A leucine on one of the target's β-strands lay at the centre of this site, a hydrophobic side chain among loops rich in charged and polar residues. The target was SsrA-binding protein from Candidatus Kaiserbacteria, possibly just one domain of it, and the binder was a 76-residue minibinder. All structures and binding outcomes here were computed, and none was measured.

Target sequence: MSPSATLVSHPRARYDFEILETLTAGVSLLGTEVASLKKNQGKLVGSYVKLIKGVPMLLGAHIPPFQVANAPKDYSPTRDRALLLNKKEIAKLERELHEKNLTLIPLRFFRGGPHIKLEIALAKGKKKFDKRETIKKRDISRDIARKI

Starting binder sequence: DIDVKKMFEKMKEEGETEFQVEIDRYTLVGYMDKEGDMRVYYIYKGKVLKVYEPESEEELVEVMEELVEEVRKLVQ

Computed backbone of the complex, before any changes:
């Protein structure tokens, strides 16, 4: 099997955020979600991690069911998913997110063994103007190429 | 059939940190890291209803077994 561990990645993480620190979390997944991720299906764009009553939760990630018939009837591809971290890690995240105005974003689902794991990052959003500047430069270059 | 004790022992033998049981819309997760930090997650449709912090491996298995029984009653 391929030594590559990455199943789904956040393609714009470094564009949108300054990554300060990463952690590996377990993820509570349904069997149909595991199957989809193993086929490289899923989207992390627009997702984030939030602590809800002391539990880190992955919000907004899209995972299609592998076989609709095997998924719960009310399955939502964007359902919330609990992340599994130890007490020391959770306490660290609570401090960093509260005191430093950081955000917690997912970077990738990957295989770190028989279970799929989620790599998450303590991150700081880039200024809106910096992100706009990068997009604007690319659009200008594209327009020039079209005219040629 | 669900055998929580067997699943927990398999988790330990394989050097893993978690195992889970899915019943209908419920997911029950048993977690133990290398330092012995233990948690049990009681989850419904992705929402964490409660987190337990067992103080021993026996308590972890007992909590998971109790939750499995409780959920089976709820989904009948």
């Amino acid at each position: 099997m391929s030594p590559s561990a990455t199943l789904v990645s956040h393609p714009r993480a470094r564009y949108d955020f300054e990554i300060l620190e990463t952690l590996t979390a377990g993820v509570s997944l349904l069997g149909t979600e595991v199957a989809s991720l193993k086929k490289n299906q899923g989207k992390l764009v627009g997702s984030y991690v939030k602590l809800i009553k002391g539990v880190p939760m992955l919000l907004g990630a899209h995972i299609p069911p592998f076989q609709v018939a095997n998924a719960p009837k009310d399955y939502s591809p964007t359902r919330d998913r609990a992340l599994l971290l130890n007490k020391k890690e959770i306490a660290k995240l609570e401090r960093e997110l509260h005191e430093k105005n950081l955000t917690l974003i997912p970077l990738r689902f990957f295989r770190g063994g028989p279970h799929i794991k989620l790599e998450i990052a303590l991150a700081k959003g880039k200024k809106k103007f910096d992100k706009r500047e990068t997009i604007k430069k690319r659009d200008i270059s594209r327009d020039i190429a079209r005219k040629i | 059939d669900i055998d929580v004790k067997k699943m927990f022992e398999k988790m330990k033998e394989e050097g893993e940190t978690e195992f889970q049981v899915e019943i209908d819309r419920y997911t029950l997760v048993g977690y133990m890291d290398k330092e012995g930090d233990m948690r049990v997650y009681y989850i419904y449709k992705g929402k964490v209803l409660k987190v337990y912090e067992p103080e021993s491996e026996e308590e972890l298995v007992e909590v998971m077994e109790e939750l499995v029984e409780e959920v089976r009653k709820l989904v009948q």

In the starting model the target's leucine, Leu84, was covered by binder residues Glu18, Val29, Tyr31 and Tyr41. Each design made one edit to the binder and was compared with the reference, meaning the best design up to that point.

## Design 1: position 53

With phenylalanine in place of Glu53, the modelled interface deteriorated sharply. The glutamate, in a binder loop, had rested against the target's Lys87 and formed a salt bridge with it. Phenylalanine offers a lysine neither charge nor hydrogen bonding, which may explain the result, but the variant could not be placed reliably on the target, so its contacts were unknown.

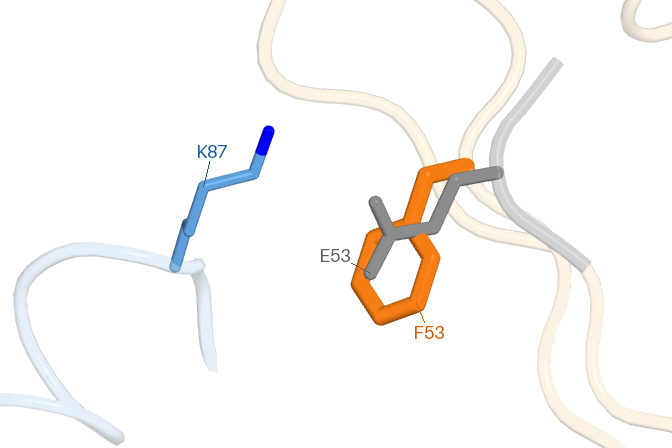
Phenylalanine in place of Glu53 near the target's Lys87, with the old side chain gray, the new one orange and target residues blue. In every panel, a dashed line is a polar contact in that particular model; only those that persist from model to model count as bonds in the text.

## Design 2: position 31

Serine in place of Tyr31 was predicted to destabilize the complex greatly. From the binder's second strand, the tyrosine had lain across the target's Leu84, Leu85 and Asn86 and hydrogen-bonded to the Asn86 backbone. No dependable binding arrangement emerged with serine. It retains a hydroxyl but is probably far too short to cover the same surface.

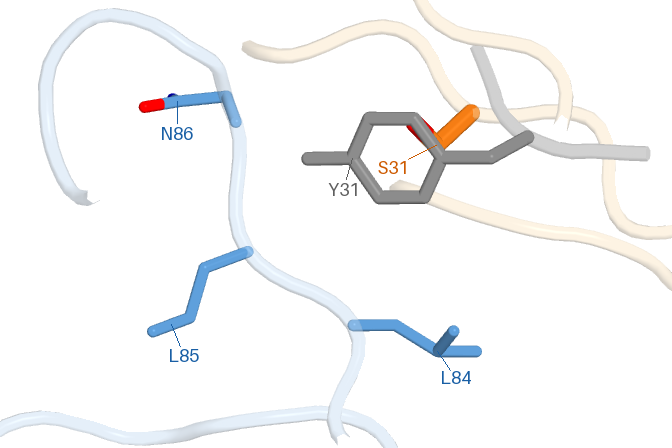
Serine in place of Tyr31, with the target's Leu84, Leu85 and Asn86.

## Design 3: position 39

A binder with valine in place of Arg39 was predicted to bind far more weakly. The arginine, on the third strand, had only grazed the target's Leu85, Lys87 and Ile90, yet the variant's position on the target became uncertain. Such faint contacts did not explain so large an effect.

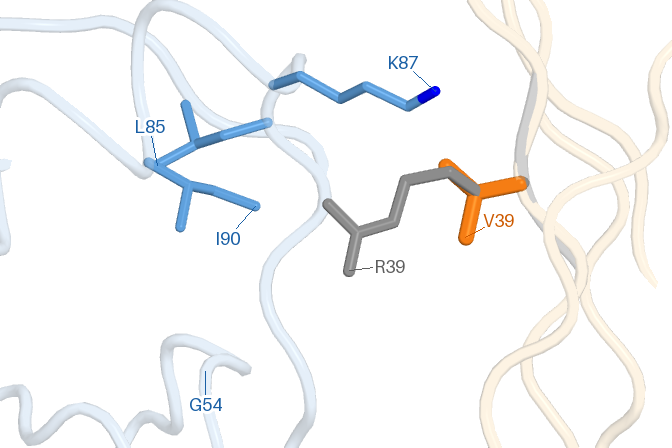
Valine in place of Arg39, laid onto the earlier design's pose, with the target's Leu85, Lys87 and Ile90.

## Design 4: position 46

With aspartate in place of Gly46, the modelled interface improved greatly. The glycine, in a binder loop, had made only glancing contact with the target's Met57, Arg79, Asp80 and Arg81. Aspartate settled against Arg79 and formed a salt bridge with it. Giving this arginine a negative partner apparently outweighed the loss of packing between the binder's Arg25 and the target's Asp74. This design became the reference.

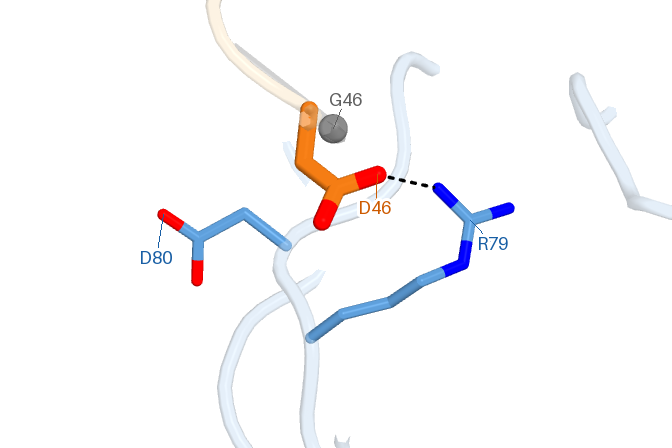
Aspartate in place of Gly46, with the target's Arg79 and Asp80.

## Design 5: position 45

Leucine in place of Lys45 was predicted to destabilize the complex severely. In the reference this loop lysine only brushed the target's Asp74. Leucine leaned on the target's Pro72 and made a backbone hydrogen bond to its Arg79, but the surroundings changed too. The binder's Asp46 came close to the like-charged Asp80 of the target, while binder residues Gln20, Arg25 and Tyr31 lost contacts with target residues Ser28, Pro72 and Leu85, respectively. Those costs, and the removal of a positive charge from an acidic neighbourhood, probably exceeded the gains.

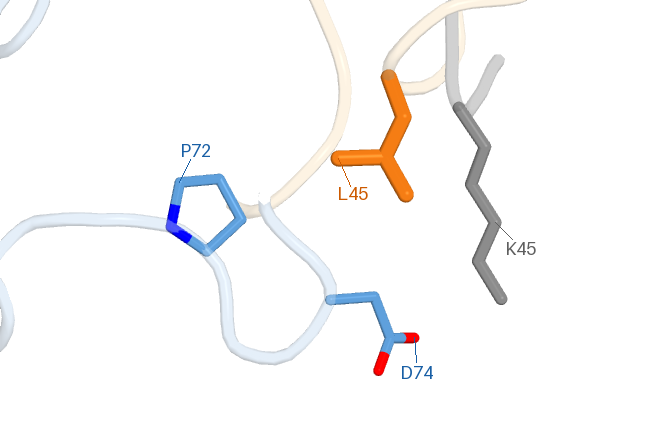
Leucine in place of Lys45, with the target's Pro72 and Asp74.

## Design 6: position 53

The binder carrying glutamine in place of Glu53 was predicted to bind more weakly. Glutamine has nearly the shape of glutamate but no charge, and it kept neither the salt bridge to the target's Lys87 nor any other consistent contact. Together with the phenylalanine result, this suggested that negative charge held the side chain against the lysine.

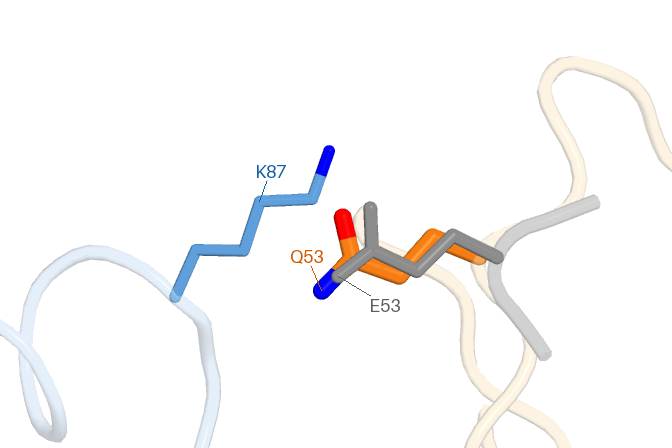
Glutamine in place of Glu53, with the target's Lys87.

## Design 7: position 31

Given proline in place of Tyr31, the modelled interface deteriorated drastically. The ring that had covered the target's Leu84, Leu85 and Asn86 was gone, and the prediction gave no trustworthy placement of the binder. As with serine, the missing surface was a likely cause. Proline also lacks a backbone NH and may have disturbed the binder's sheet.

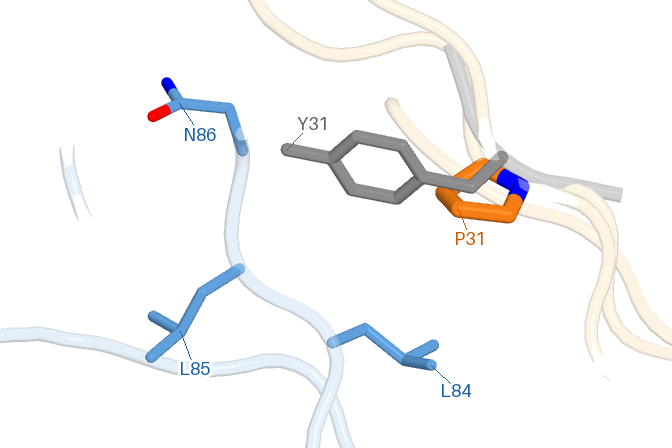
Proline in place of Tyr31, with the target's Leu84, Leu85 and Asn86.

## Design 8: position 41

Tryptophan in place of Tyr41 was predicted to destabilize the complex by a wide margin. Both side chains reached the target's Leu84 from the third strand, so the larger ring gained no new partner. Meanwhile the binder's Gln20 lost its hydrogen bond to the target's Ser28, and the binder's Val48 parted from the target's Met57. The extra bulk may have spoiled the fit, although these small changes only partly accounted for the size of the drop.

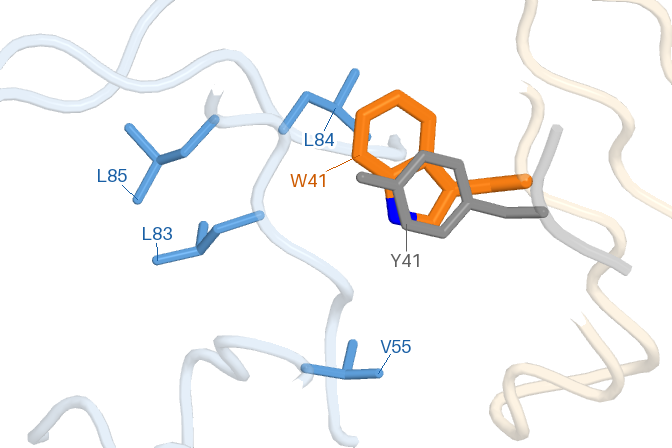
Tryptophan in place of Tyr41, with the target's Val55, Leu83, Leu84 and Leu85.

## Design 9: position 39

With serine in place of Arg39, the binder was predicted to bind more tightly. Serine itself only skimmed the target's Lys87, and the gains lay elsewhere. The binder's Asp37 formed a salt bridge with Lys87, its Met38 made a backbone hydrogen bond to the same lysine, and its Glu14 met the target's Pro114. In exchange, the binder's Glu53 gave up its salt bridge to Lys87 and its Val48 left the target's Met57.

Removing a positive charge beside the lysine could not be the whole explanation, since valine had done that too. A small polar residue may have let Lys87 approach the strand in a way that a branched hydrophobic one did not. This design, carrying Ser39 and Asp46, became the reference.

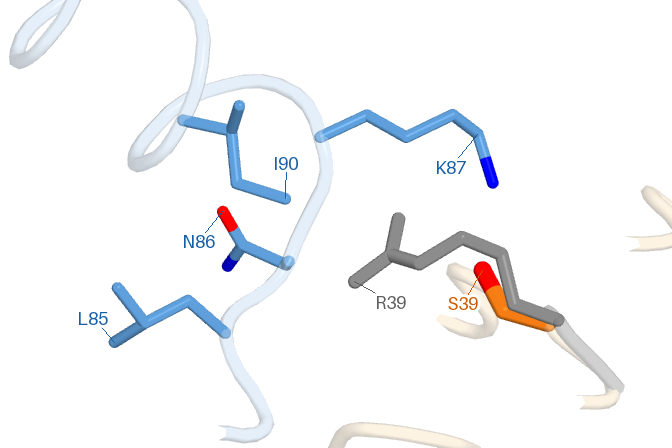
Serine in place of Arg39, with the target's Leu85, Asn86, Lys87 and Ile90.

## Design 10: position 20

Tryptophan in place of Gln20 made the modelled interface deteriorate steeply. The glutamine, on the first strand, had hydrogen-bonded to the target's Ser28 and to the backbone of its Leu29. A bulky indole could hardly reproduce an amide's pattern of donor and acceptor, and it may also have crowded the spot. The model was too uncertain to distinguish these causes.

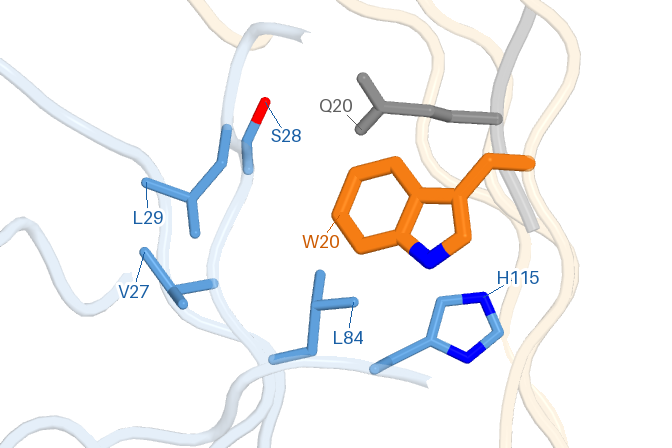
Tryptophan in place of Gln20, with the target's Val27, Ser28, Leu29, Leu84 and His115.

## Design 11: position 46

Glycine in place of Asp46, a return to the starting residue, was predicted to destabilize the complex greatly. The packing and salt bridge with the target's Arg79 disappeared, and the binder's Glu14 lost touch with the target's Pro114. The binder's Lys45 regained a salt bridge to the target's Asp74, but this did not compensate. The aspartate thus mattered with either arginine or serine at position 39.

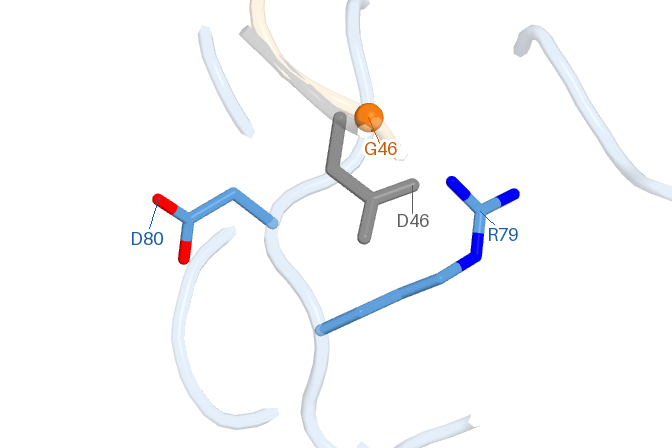
Glycine in place of Asp46, with the target's Arg79 and Asp80.

## Design 12: position 18

The variant with lysine in place of Glu18 was predicted to bind much more weakly. The glutamate, on the first strand, had touched the target's Leu84 and formed a salt bridge with its Lys117. Lysine kept the Leu84 contact and hydrogen-bonded to the target's Val27 backbone, but the binder shifted. Its Glu14, Glu16 and Thr17 lost interactions with the target's Pro114, His115 and Lys117, respectively. Repulsion between the new lysine and Lys117 was a plausible cause.

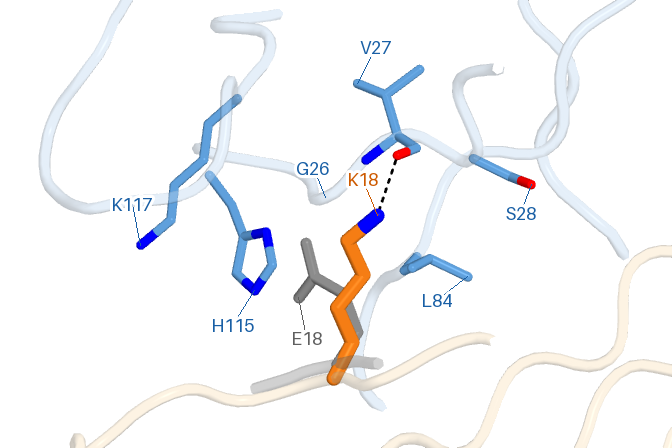
Lysine in place of Glu18, with the target's Val27, Leu84, His115 and Lys117.

## Design 13: position 38

Glutamine in place of Met38 left the modelled interface essentially unchanged. Both residues hydrogen-bonded to the target's Lys87 through the binder's third-strand backbone, an interaction that needs no particular side chain. The reference kept its methionine.

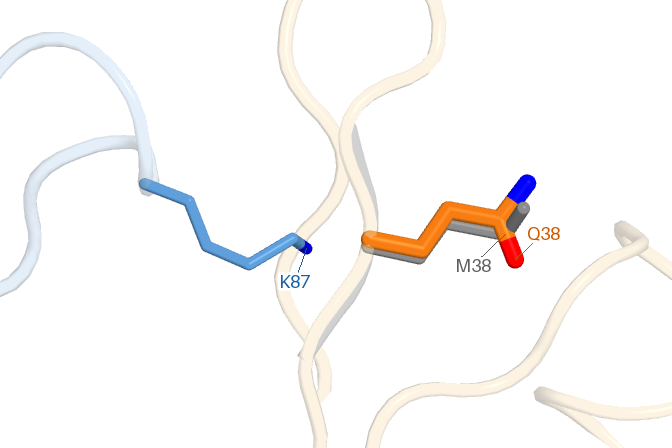
Glutamine in place of Met38, with the target's Lys87.

## Design 14: position 18

Tryptophan in place of Glu18 was predicted to stabilize the complex. It gave up the salt bridge to the target's Lys117 but spread across target residues Gly26, Leu84, His115 and Lys117. The binder's Thr17 lost its hydrogen bond to Lys117, and the binder's Glu16 moved its hydrogen bond from the His115 side chain to the backbone. A glycine leaves room for a flat ring, and the broader packing seemed worth more than the charge pair. Unlike lysine, tryptophan also brought no opposing positive charge. This design became the reference.

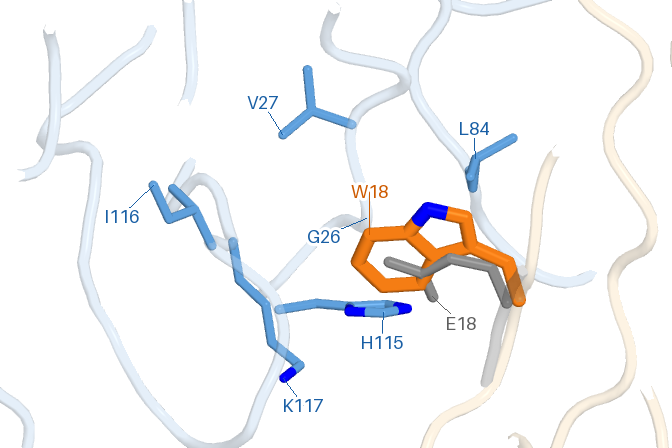
Tryptophan in place of Glu18, with the target's Gly26, Leu84, His115 and Lys117.

## Design 15: position 48

With aspartate in place of Val48, the modelled interface deteriorated. The valine, on the fourth strand, had sat against the target's Val55, whereas aspartate found no lasting partner. A carboxylate is costly to shield from water beside a hydrophobic side chain, which probably explained why the contact lapsed.

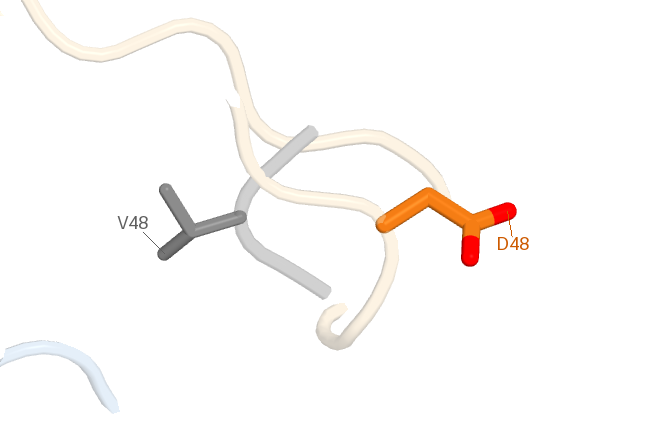
Aspartate in place of Val48, with the old binder laid onto the new pose and no target residue close enough to be drawn.

## Design 16: position 31

A binder with phenylalanine in place of Tyr31 was predicted to bind about as tightly as the reference. The ring still covered the target's Leu84, Leu85 and Asn86, and only the hydrogen bond to the Asn86 backbone was lost. Set beside serine and proline, this indicated that the ring mattered and the hydroxyl was dispensable. Tyrosine was retained.

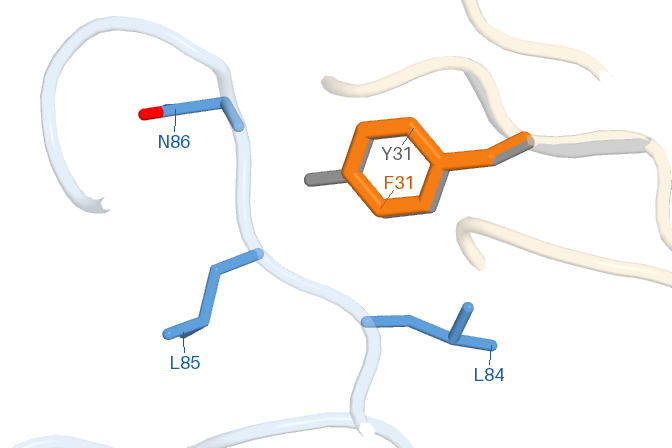
Phenylalanine in place of Tyr31, with the target's Leu84, Leu85 and Asn86.

## Design 17: position 18

Tyrosine in place of Trp18 was predicted neither to stabilize nor to destabilize the complex appreciably. It kept the packing against the target's Gly26, Leu84 and His115 but no longer reached its Lys117. It also hydrogen-bonded to the target's Val27 backbone and, through its own backbone, to the target's His115, which may have offset the smaller ring. Tryptophan stayed in the reference.

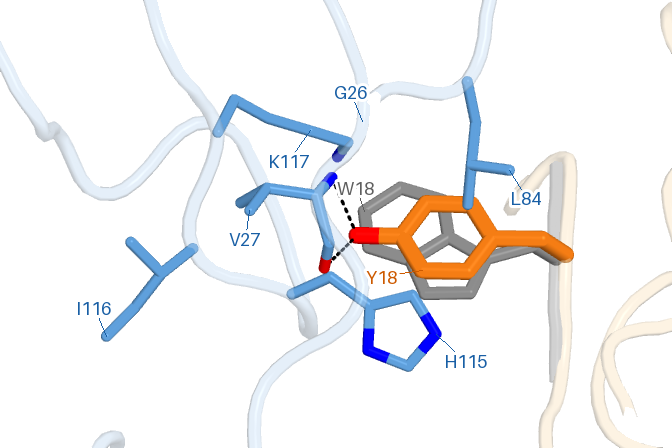
Tyrosine in place of Trp18, with the target's Gly26, Val27, Leu84, His115 and Lys117.

## The final design and the site's preferences

The best design overall was design 14, which combined tryptophan in place of Glu18, serine in place of Arg39 and aspartate in place of Gly46. Its interface was modelled with confidence, and it was predicted to bind far more tightly than the starting binder.

Final binder sequence: DIDVKKMFEKMKEEGETWFQVEIDRYTLVGYMDKEGDMSVYYIYKDKVLKVYEPESEEELVEVMEELVEEVRKLVQ

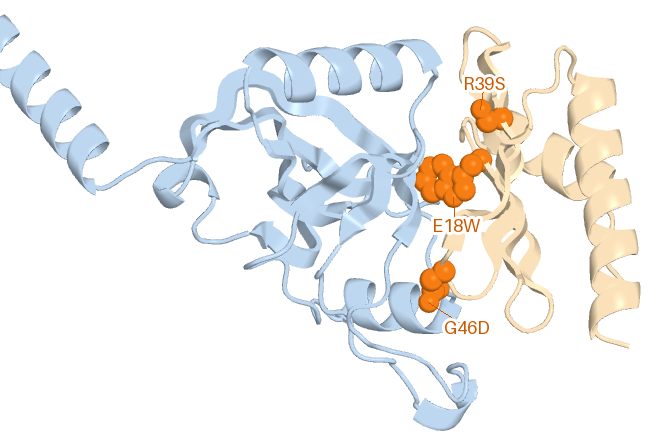
The whole final complex, with the target pale blue, the binder pale orange and the side chains that differ from the start as orange spheres.

The predictions favored an aromatic cover over the target's Leu84, with tryptophan or tyrosine at binder position 18 and tyrosine or phenylalanine at 31. The binder's Val29 and Tyr41 completed that cover, and its hydrophobic Val48 suited the target's Val55.

Around this core they favored matched polar chemistry: aspartate at binder position 46 for the target's Arg79, and glutamine at 20 for the target's Ser28 and Leu29 backbone. Near the target's Lys87 they favored a small polar serine at 39, with the binder's Asp37 forming the salt bridge. Glutamate was preferred at 53, though it was tested only before that bridge moved. Position 38 bound through its backbone and accepted methionine or glutamine.

The predictions argued against losing the ring at 31, placing tryptophan at 20 or 41, or setting a positive charge at 18 opposite the target's Lys117. They also disfavored valine at 39, leucine at 45, glycine at 46 and aspartate at 48.